User: The target is a BolA family transcriptional regulator from a Gammaproteobacteria bacterium.
Target sequence: MDNNQIQELIRSYLDDVSDLSISGQDCNFSIKIVSKDFINMSTIDRHKVIMKLFTDLLQSGELHAISLDLKAPSEV
Starting nanobody, numbered straight along the chain: QVQLVETGGGSVQAGDSLTLSCAASERIFRTYNMGWYRQVPGKEREPVAALDVVYDRTNYADSVEGRFTISRDNAKNTMYLRMSSLKPEDTAVYYCAAWTAVRGFDSPNYWGQGTQVTVSS

The two are predicted to dock like this:
């Protein structure tokens, strides 16, 4: 699984993505997302929702680990 | 693309039961909230029942609570609405709906084609 595939999953799910940064390799990725969709969401809810996008890939072994940094635009 | 396919509509008598099904793709089923809406001609679609994908919670409209049960079969990627003690007032087109978990509970992104339920007295 590569950077472009991760971007497509995220951008197809969220209505707004003002910033998206993906780093890492060997199926271990750090992902930073800035989105208006997070404005009224707790940090815990943000993580639960976004982790749902990757659950199957983690179970299949296509991803080993994902680290998430999820912010609304006013929080940057 | 999102495809939601309803089946199970039909005509029944008051007091009967009917089960609607909604099939969705695996990605939609695992990552989206899903639910049922209904529409009587000349009125807006109204929520009937919903499943929250993150917390696996169910919500029902007051008019159907205790009579309708929403459920899911993850192996078949299918959501159900079991409708019991049907009344003529339940006559409507029933829509399967889906929305991302970030949109809140009342903001469907996607709709099925609808299935007619008719309840005769």
Both the structures and the changes in binding discussed here come from a computer model's predictions of the interface, not from measurements.

The first round puts three mutations together in CDR1: R to L at position 30, T to E at position 31 and Y to W at position 32. In the starting design, R30 packs against the target's D56 and forms a salt bridge with it. T31 makes a backbone hydrogen bond to the target's Y13 and rests on K52 and L53, while Y32 stacks against Y13. Does this triple change leave binding unchanged?

Expert: No, binding is predicted to go down, and by a lot. The model finds no reliable placement for the variant, so there are no new contacts to read. One likely contributor is that leucine has no charge to pair with D56, but the round can't separate the three mutations. The starting design stays the baseline.

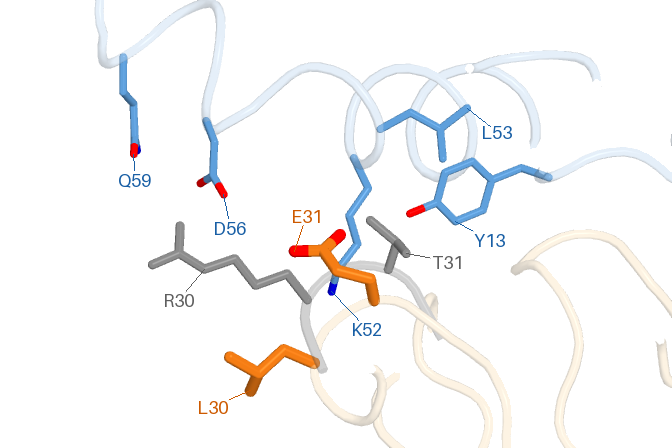
R30L and T31E beside the target's Y13, K52, L53, D56 and Q59, with the old side chains in gray, the new ones in orange and the target's residues in blue. Throughout, dashed lines are the polar contacts of just the one model drawn; the discussion ignores those that don't recur across predictions.

User: Next, from the same baseline: R to K at position 30, T to A at position 31 and V to T at position 53. R30 and T31 have the contacts you just heard about, and V53, in CDR2, only grazes the target's K52. Could this set weaken the interaction with the target?

Expert: Yes, it likely weakens it, though less drastically than the first set. Again the predicted pose is too uncertain to show what the new residues touch. Lysine keeps the positive charge facing D56, so lost charge doesn't explain the drop, and the contacts offer no clear alternative. The baseline is unchanged.

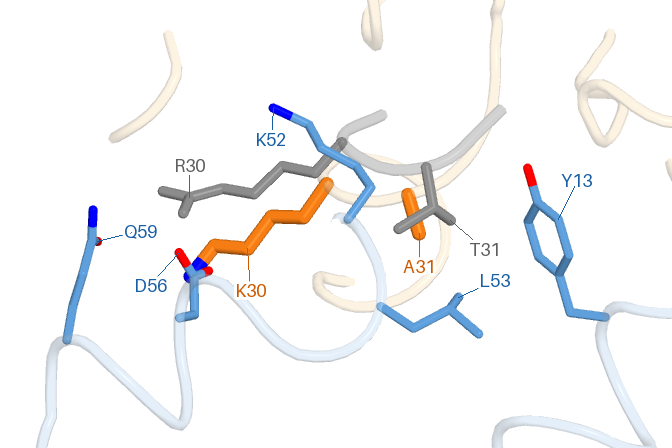
R30K and T31A near the target's Y13, K52, L53, D56 and Q59.

User: Now a single mutation in CDR3, R to Y at position 103. The arginine forms a salt bridge with the target's D15. Would this tighten or loosen the grip on the target?

Expert: Loosen it, by a wide margin, according to the prediction. The model can't place the tyrosine with confidence. Since nothing else changes, the loss belongs to this position, and the probable reason is charge: tyrosine is neutral and can't form a salt bridge with D15. The arginine stays.

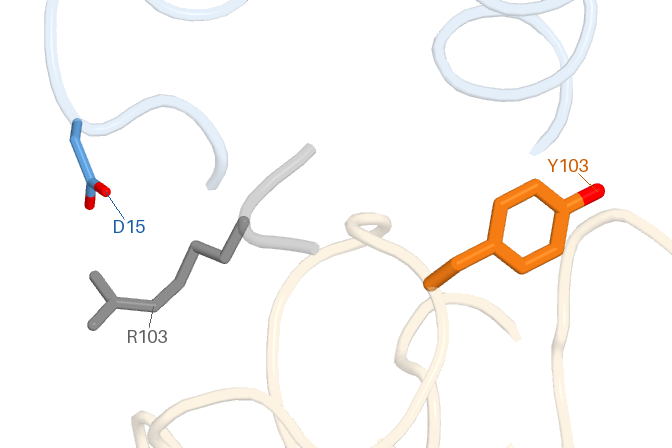
R103Y next to the target's D15, with the variant laid onto the earlier design's pose.

User: Then three at once: Y to M at position 55, R to K at position 103 and N to G at position 109. Y55, in CDR2, hydrogen-bonds to the target's D45 and packs on D45 and K48. R103 has its salt bridge with D15, and N109, in CDR3, makes only slight contact with D15. Is the set deleterious to binding of the target?

Expert: Yes, strongly deleterious in the prediction. No trustworthy arrangement emerges for the variant. Methionine has no hydroxyl group to hydrogen-bond with D45, which may account for part of the loss, but K103 and G109 could contribute too. The baseline is still the starting design.

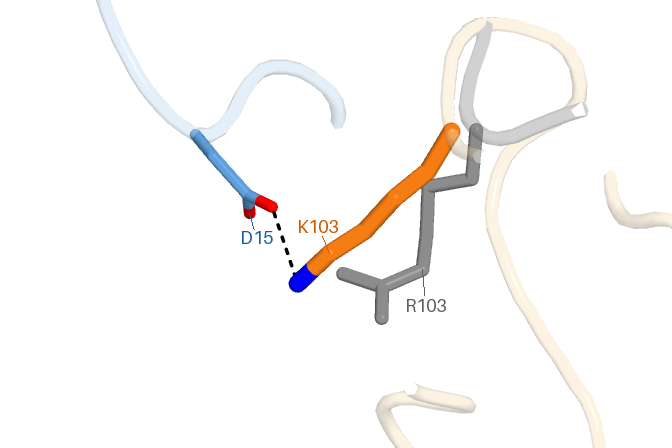
R103K facing the target's D15.

User: Assume three CDR3 mutations were introduced: A to P at position 101, S to E at position 107 and N to D at position 109. A101 makes a backbone hydrogen bond to the target's Y13 and packs on V49. S107 has no steady contact with the target, and N109 has its slight one with D15. Is binding predicted to drop?

Expert: No, it's predicted to rise. P101 gives up the backbone hydrogen bond but packs on both Y13 and V49. Neither E107 nor D109 holds a steady contact. Elsewhere, the side chain of T100 now hydrogen-bonds to the backbone of Y13, R27 packs on L9 and V53 packs on K52, while V102 loses M41. Proline's larger nonpolar surface may help at position 101, though the three mutations are not separated. All three carry forward as the new baseline.

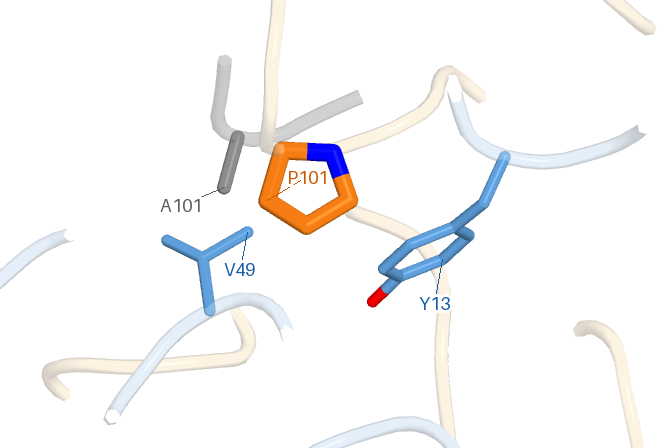
A101P against the target's Y13 and V49.

User: On that new baseline, the next set is R to Q at position 27, T to E at position 31 and R to N at position 103. R27, in CDR1, packs on the target's L9. T31 has its backbone hydrogen bond to Y13 and packs on L53. R103 packs on D15 and holds the salt bridge. Does the set hurt or help the binder's binding to the target?

Expert: It hurts, and the predicted loss is large. The model doesn't settle on a dependable pose. Asparagine is neutral, so the charge pairing with D15 goes, which is a plausible part of the damage, but the other two mutations can't be cleared. The baseline holds.

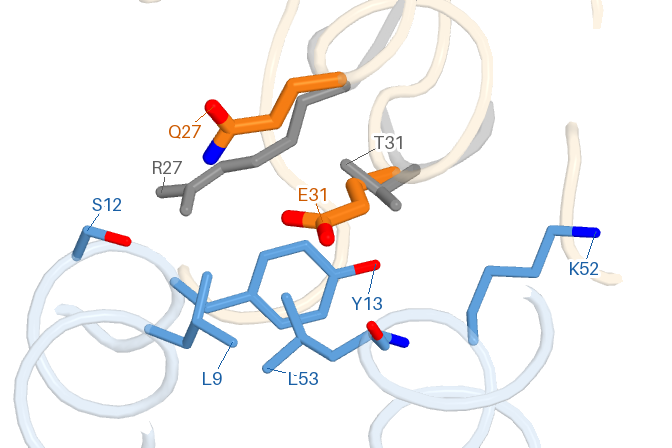
R27Q and T31E near the target's L9, S12, Y13, K52 and L53, with the variant laid onto the earlier design's pose.

User: The next round is a single mutation, D to N at position 109, which restores the starting residue there. The aspartate has no steady contact with the target. Does that leave binding unchanged?

Expert: No, binding is predicted to go up. N109 regains a slight contact with the target's D15, even as R27 loses its packing on L9 and V102 its packing on V49. The likely reason is charge: an aspartate in this area would be repelled by D15, and a neutral asparagine would not. N109 joins the baseline, alongside P101 and E107.

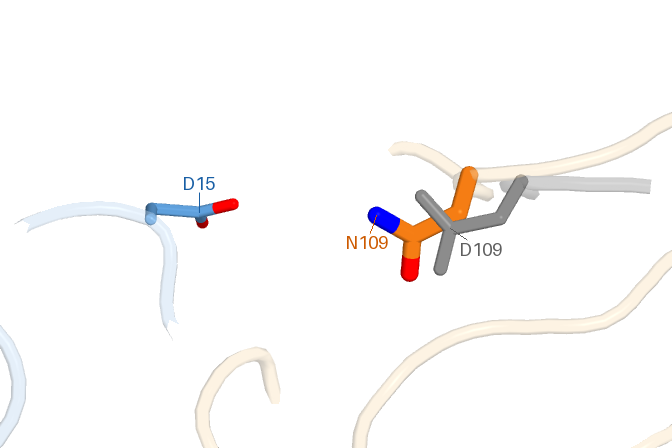
D109N near the target's D15.

User: Now R to N at position 27, V to A at position 54 and N to D at position 109. R27 lightly touches the target's L9 and S12. V54, in CDR2, packs on K48, V49 and K52, and N109 has its slight contact with D15. Could this weaken the interaction with the target?

Expert: Yes, it likely weakens it severely. The variant's contacts can't be read with any confidence. Alanine is smaller than valine and would cover less of the surface around V49, while D109 brings back the negative charge near D15. Either could matter, and the round doesn't say which dominates. Nothing carries forward.

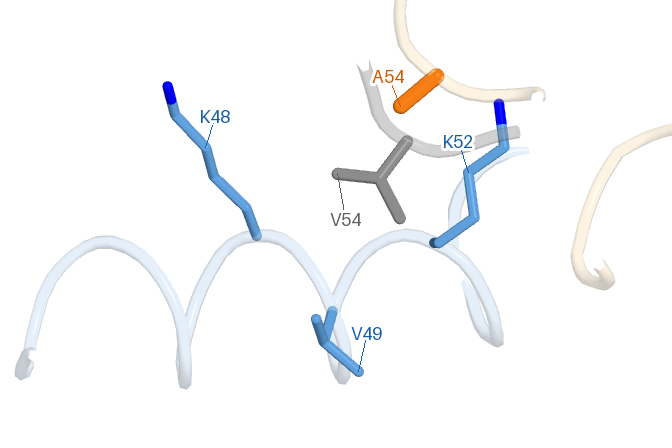
V54A beside the target's K48, V49 and K52, with the variant laid onto the earlier design's pose.

User: From the same baseline: R to H at position 27, R to K at position 30 and V to Y at position 102. R27 touches L9 and S12 lightly, R30 keeps its salt bridge with D56, and V102, in CDR3, packs on the target's L14 and D37. Would the set tighten or loosen the grip on the target?

Expert: Loosen it, and greatly, in the model's estimate. No reliable pose comes out. Tyrosine is much bulkier than valine and may not fit where V102 sits, but the two arginine replacements are also in play. The baseline doesn't move.

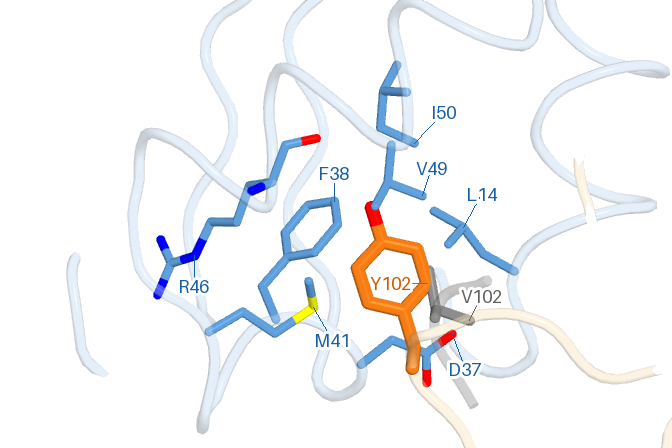
V102Y near the target's L14, D37, F38, M41, R46, V49 and I50.

User: A single mutation next, V to I at position 53, in CDR2. The valine packs on the target's K52. Is it deleterious to binding of the target?

Expert: Yes, predicted to be strongly deleterious. I53 makes only slight contact with K52. That reduced packing points the right way, but it seems too small to explain so large a loss from such a similar side chain. V53 stays in the baseline.

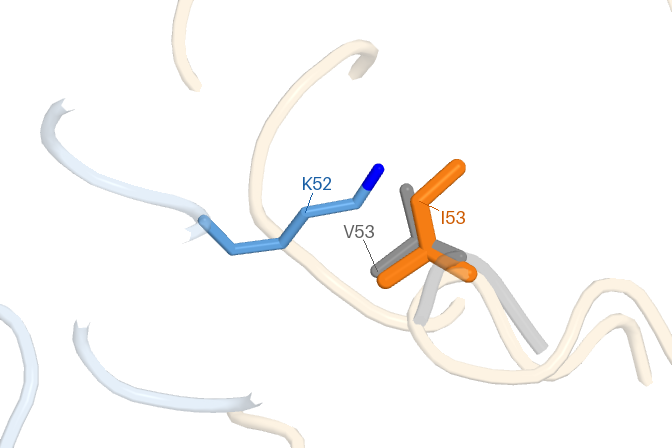
V53I beside the target's K52.

User: Assume R to E at position 30, V to Y at position 53 and V to D at position 102 were introduced. R30 pairs with D56, V53 packs on K52, and V102 packs on L14 and D37. Is binding to the target predicted to drop?

Expert: Yes, predicted to drop, and far. The model gives no pose worth reading. Two of the mutations place a negative charge near a negative target residue, E30 by D56 and D102 by D37, so repulsion is a reasonable inference, with Y53's share unknown. The baseline is kept.

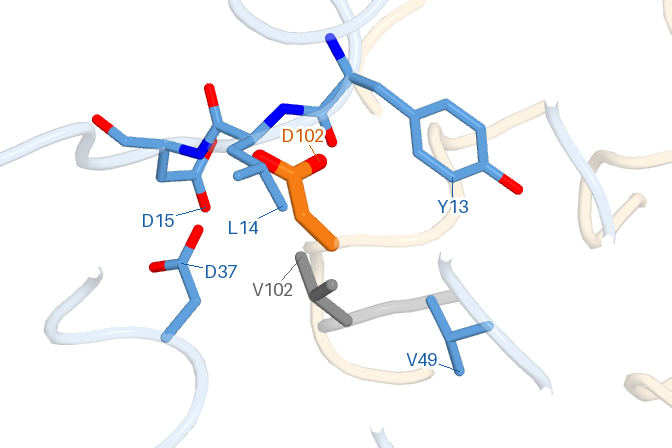
V102D near the target's Y13, L14, D15, D37 and V49, with the variant laid onto the earlier design's pose.

User: Next, G to S at position 104, in CDR3, where the glycine has no steady contact with the target. Does this hurt or help the binder's binding to the target?

Expert: Neither, by the prediction. S104 has no steady contact either, and the only gain is R27 packing on L9 again. A small change away from the target's surface would be expected to matter little. With no improvement, G104 remains in the baseline.

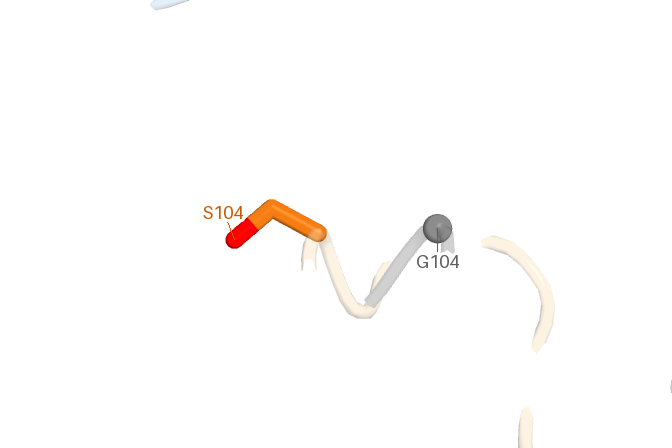
G104S, with no target residue close enough to be drawn.

User: Three more together: Y to S at position 55, V to S at position 102 and R to E at position 103. Y55 hydrogen-bonds to D45 and packs on K48, V102 packs on L14 and D37, and R103 packs on D15 and forms the salt bridge. Does this leave binding unchanged?

Expert: No, binding is predicted to go down sharply. The new residues have no dependable placement. Glutamate would set a negative charge against D15 where there was a positive one, a likely source of trouble, though the two serines also strip away side-chain bulk. The baseline stands.

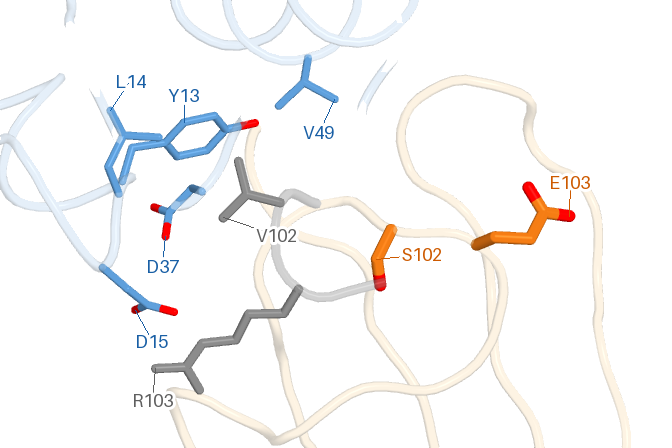
V102S and R103E near the target's Y13, L14, D15, D37 and V49, with the variant laid onto the earlier design's pose.

User: The next set is V to I at position 53, G to S at position 104 and F to P at position 105. V53 packs on K52, while G104 and F105, both in CDR3, have no steady contact with the target. Could it weaken the interaction with the target?

Expert: Unlikely; it should strengthen it. I53 packs on K52 here, and S104 and P105 still have no steady contact. I53 alone was predicted to be very harmful and S104 alone neutral, so the gain depends on the combination or on P105, which has not been tested by itself. The contacts don't settle which. All three mutations enter the baseline.

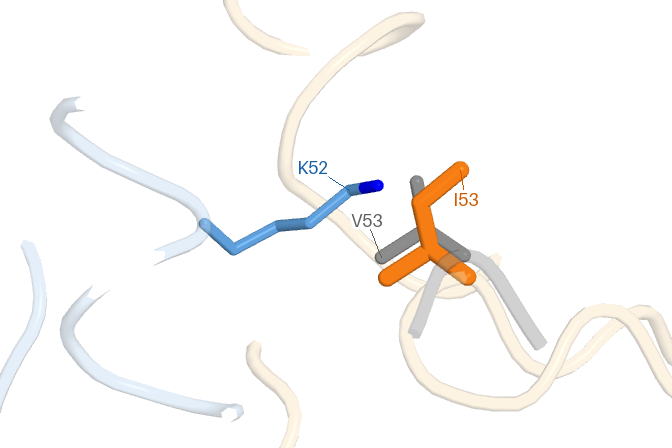
V53I against the target's K52.

User: On the updated baseline, a single mutation: Y to F at position 55. The tyrosine hydrogen-bonds to the target's D45 and packs on K48. Would it tighten or loosen the grip on the target?

Expert: Loosen it, the model predicts. F55 only skims D45 and K48. Phenylalanine keeps the aromatic ring but lacks the hydroxyl group, so the lost hydrogen bond to D45 is the probable reason. Y55 is retained.

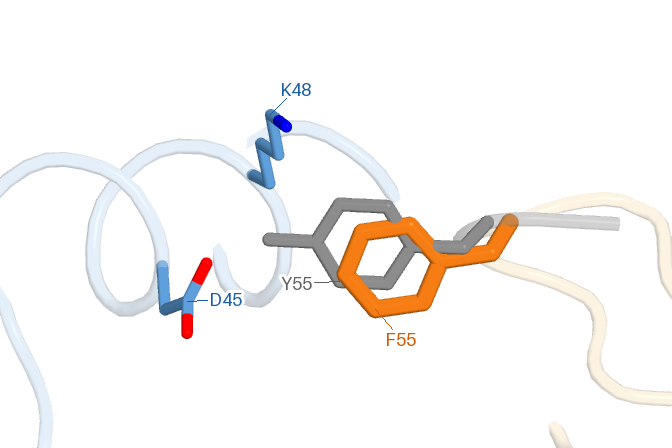
Y55F near the target's D45 and K48.

User: Then Y to S at position 32, in CDR1, where the tyrosine packs on the target's Y13. Is that deleterious to binding of the target?

Expert: Yes, highly deleterious in the prediction, and the variant has no well-defined pose. Serine is small and has no aromatic ring, so it probably can't replace the packing against Y13. The baseline keeps Y32.

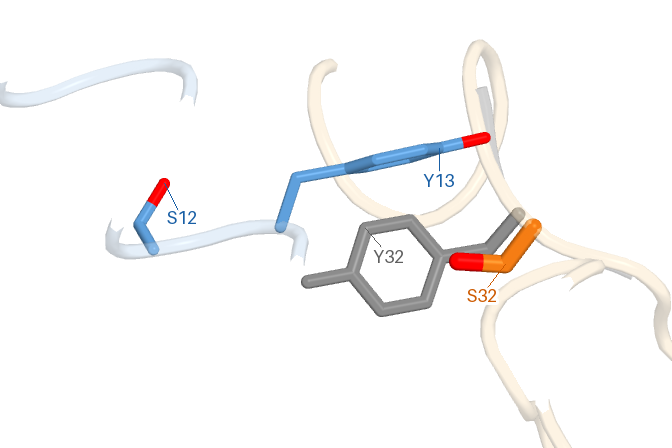
Y32S near the target's S12 and Y13.

User: Assume T to H at position 31 were introduced. The threonine makes a backbone hydrogen bond to the target's Y13 and packs on the same residue. Is binding to the target predicted to drop?

Expert: Yes, predicted to drop by a large amount. Yet H31 keeps the backbone hydrogen bond, adds a side-chain hydrogen bond to the backbone of K52 and packs on L53. It does lose the packing on Y13, but these contacts don't really explain the size of the loss. T31 stays.

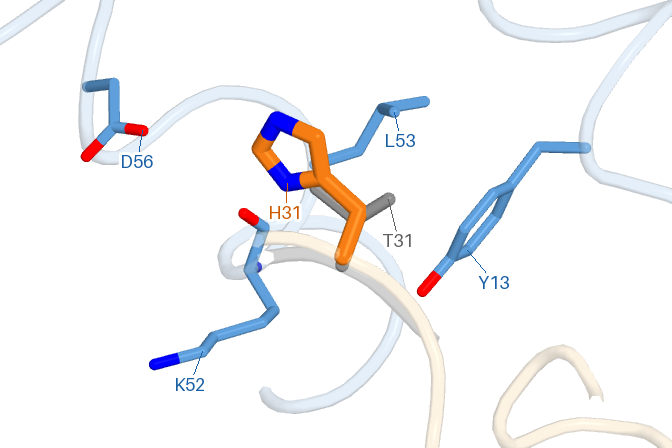
T31H near the target's Y13, K52, L53 and D56.

User: And V to T at position 102, where the valine packs on the target's L14 and D37. Does it hurt or help the binder's binding to the target?

Expert: It hurts, the prediction says, though not as badly as the histidine. T102 gains a hydrogen bond to D37 and still packs there, but no longer packs on L14. Threonine is more polar than valine, so it probably suits the nonpolar L14 less well. V102 remains.

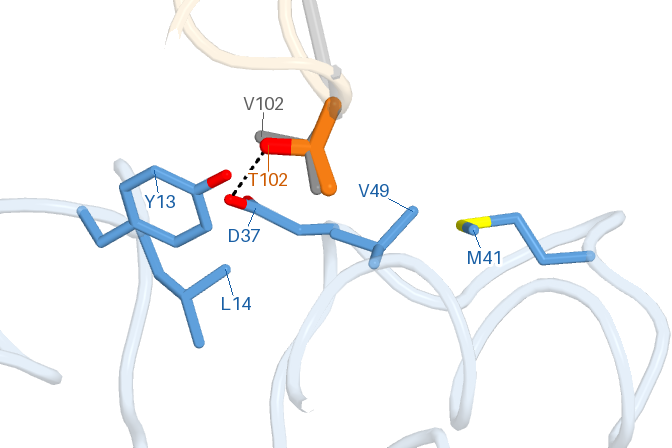
V102T near the target's Y13, L14, D37, M41 and V49.

User: That was the last round. Which design ends up best?

Expert: The baseline set by the round that combined I53, S104 and P105. Relative to the start it carries V53I, A101P, G104S, F105P and S107E, and its binding is predicted to be far better, with moderate confidence in the interface.
Final design: QVQLVETGGGSVQAGDSLTLSCAASERIFRTYNMGWYRQVPGKEREPVAALDIVYDRTNYADSVEGRFTISRDNAKNTMYLRMSSLKPEDTAVYYCAAWTPVRSPDEPNYWGQGTQVTVSS

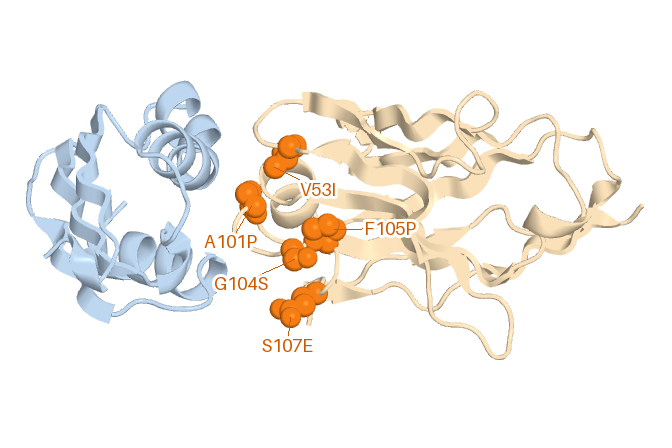
The whole final complex, with the target in pale blue, the binder in pale orange and the side chains that differ from the start as orange spheres.

User: So what does this target want from a binder?

Expert: The predictions favor positive charge opposite the target's acidic residues. R103 faces D15, and replacing it with tyrosine alone was very costly; lysine, asparagine and glutamate also failed, but in company. R30 faces D56, and every set that changed it lost, though none isolates it.

They also favor two tyrosines: Y32 for its aromatic packing on Y13, and Y55 for its hydroxyl group's bond to D45 as well as its packing on K48. At position 102, a medium-sized nonpolar side chain suits L14 and D37, since threonine alone was worse. V54 packs on K48 and V49, but its only replacement, alanine, came with other mutations. T31 is best left alone: histidine was harmful by itself even with its hydrogen bonds.

P101 packs well on Y13 and V49, but its benefit was never isolated. Isoleucine at position 53 is favored only alongside S104 and P105, so it shouldn't be copied on its own.

What to avoid is mainly negative charge facing D15, D37 or D56. The clearest case is position 109, where asparagine alone improved on aspartate; the other acidic swaps were tested only in groups.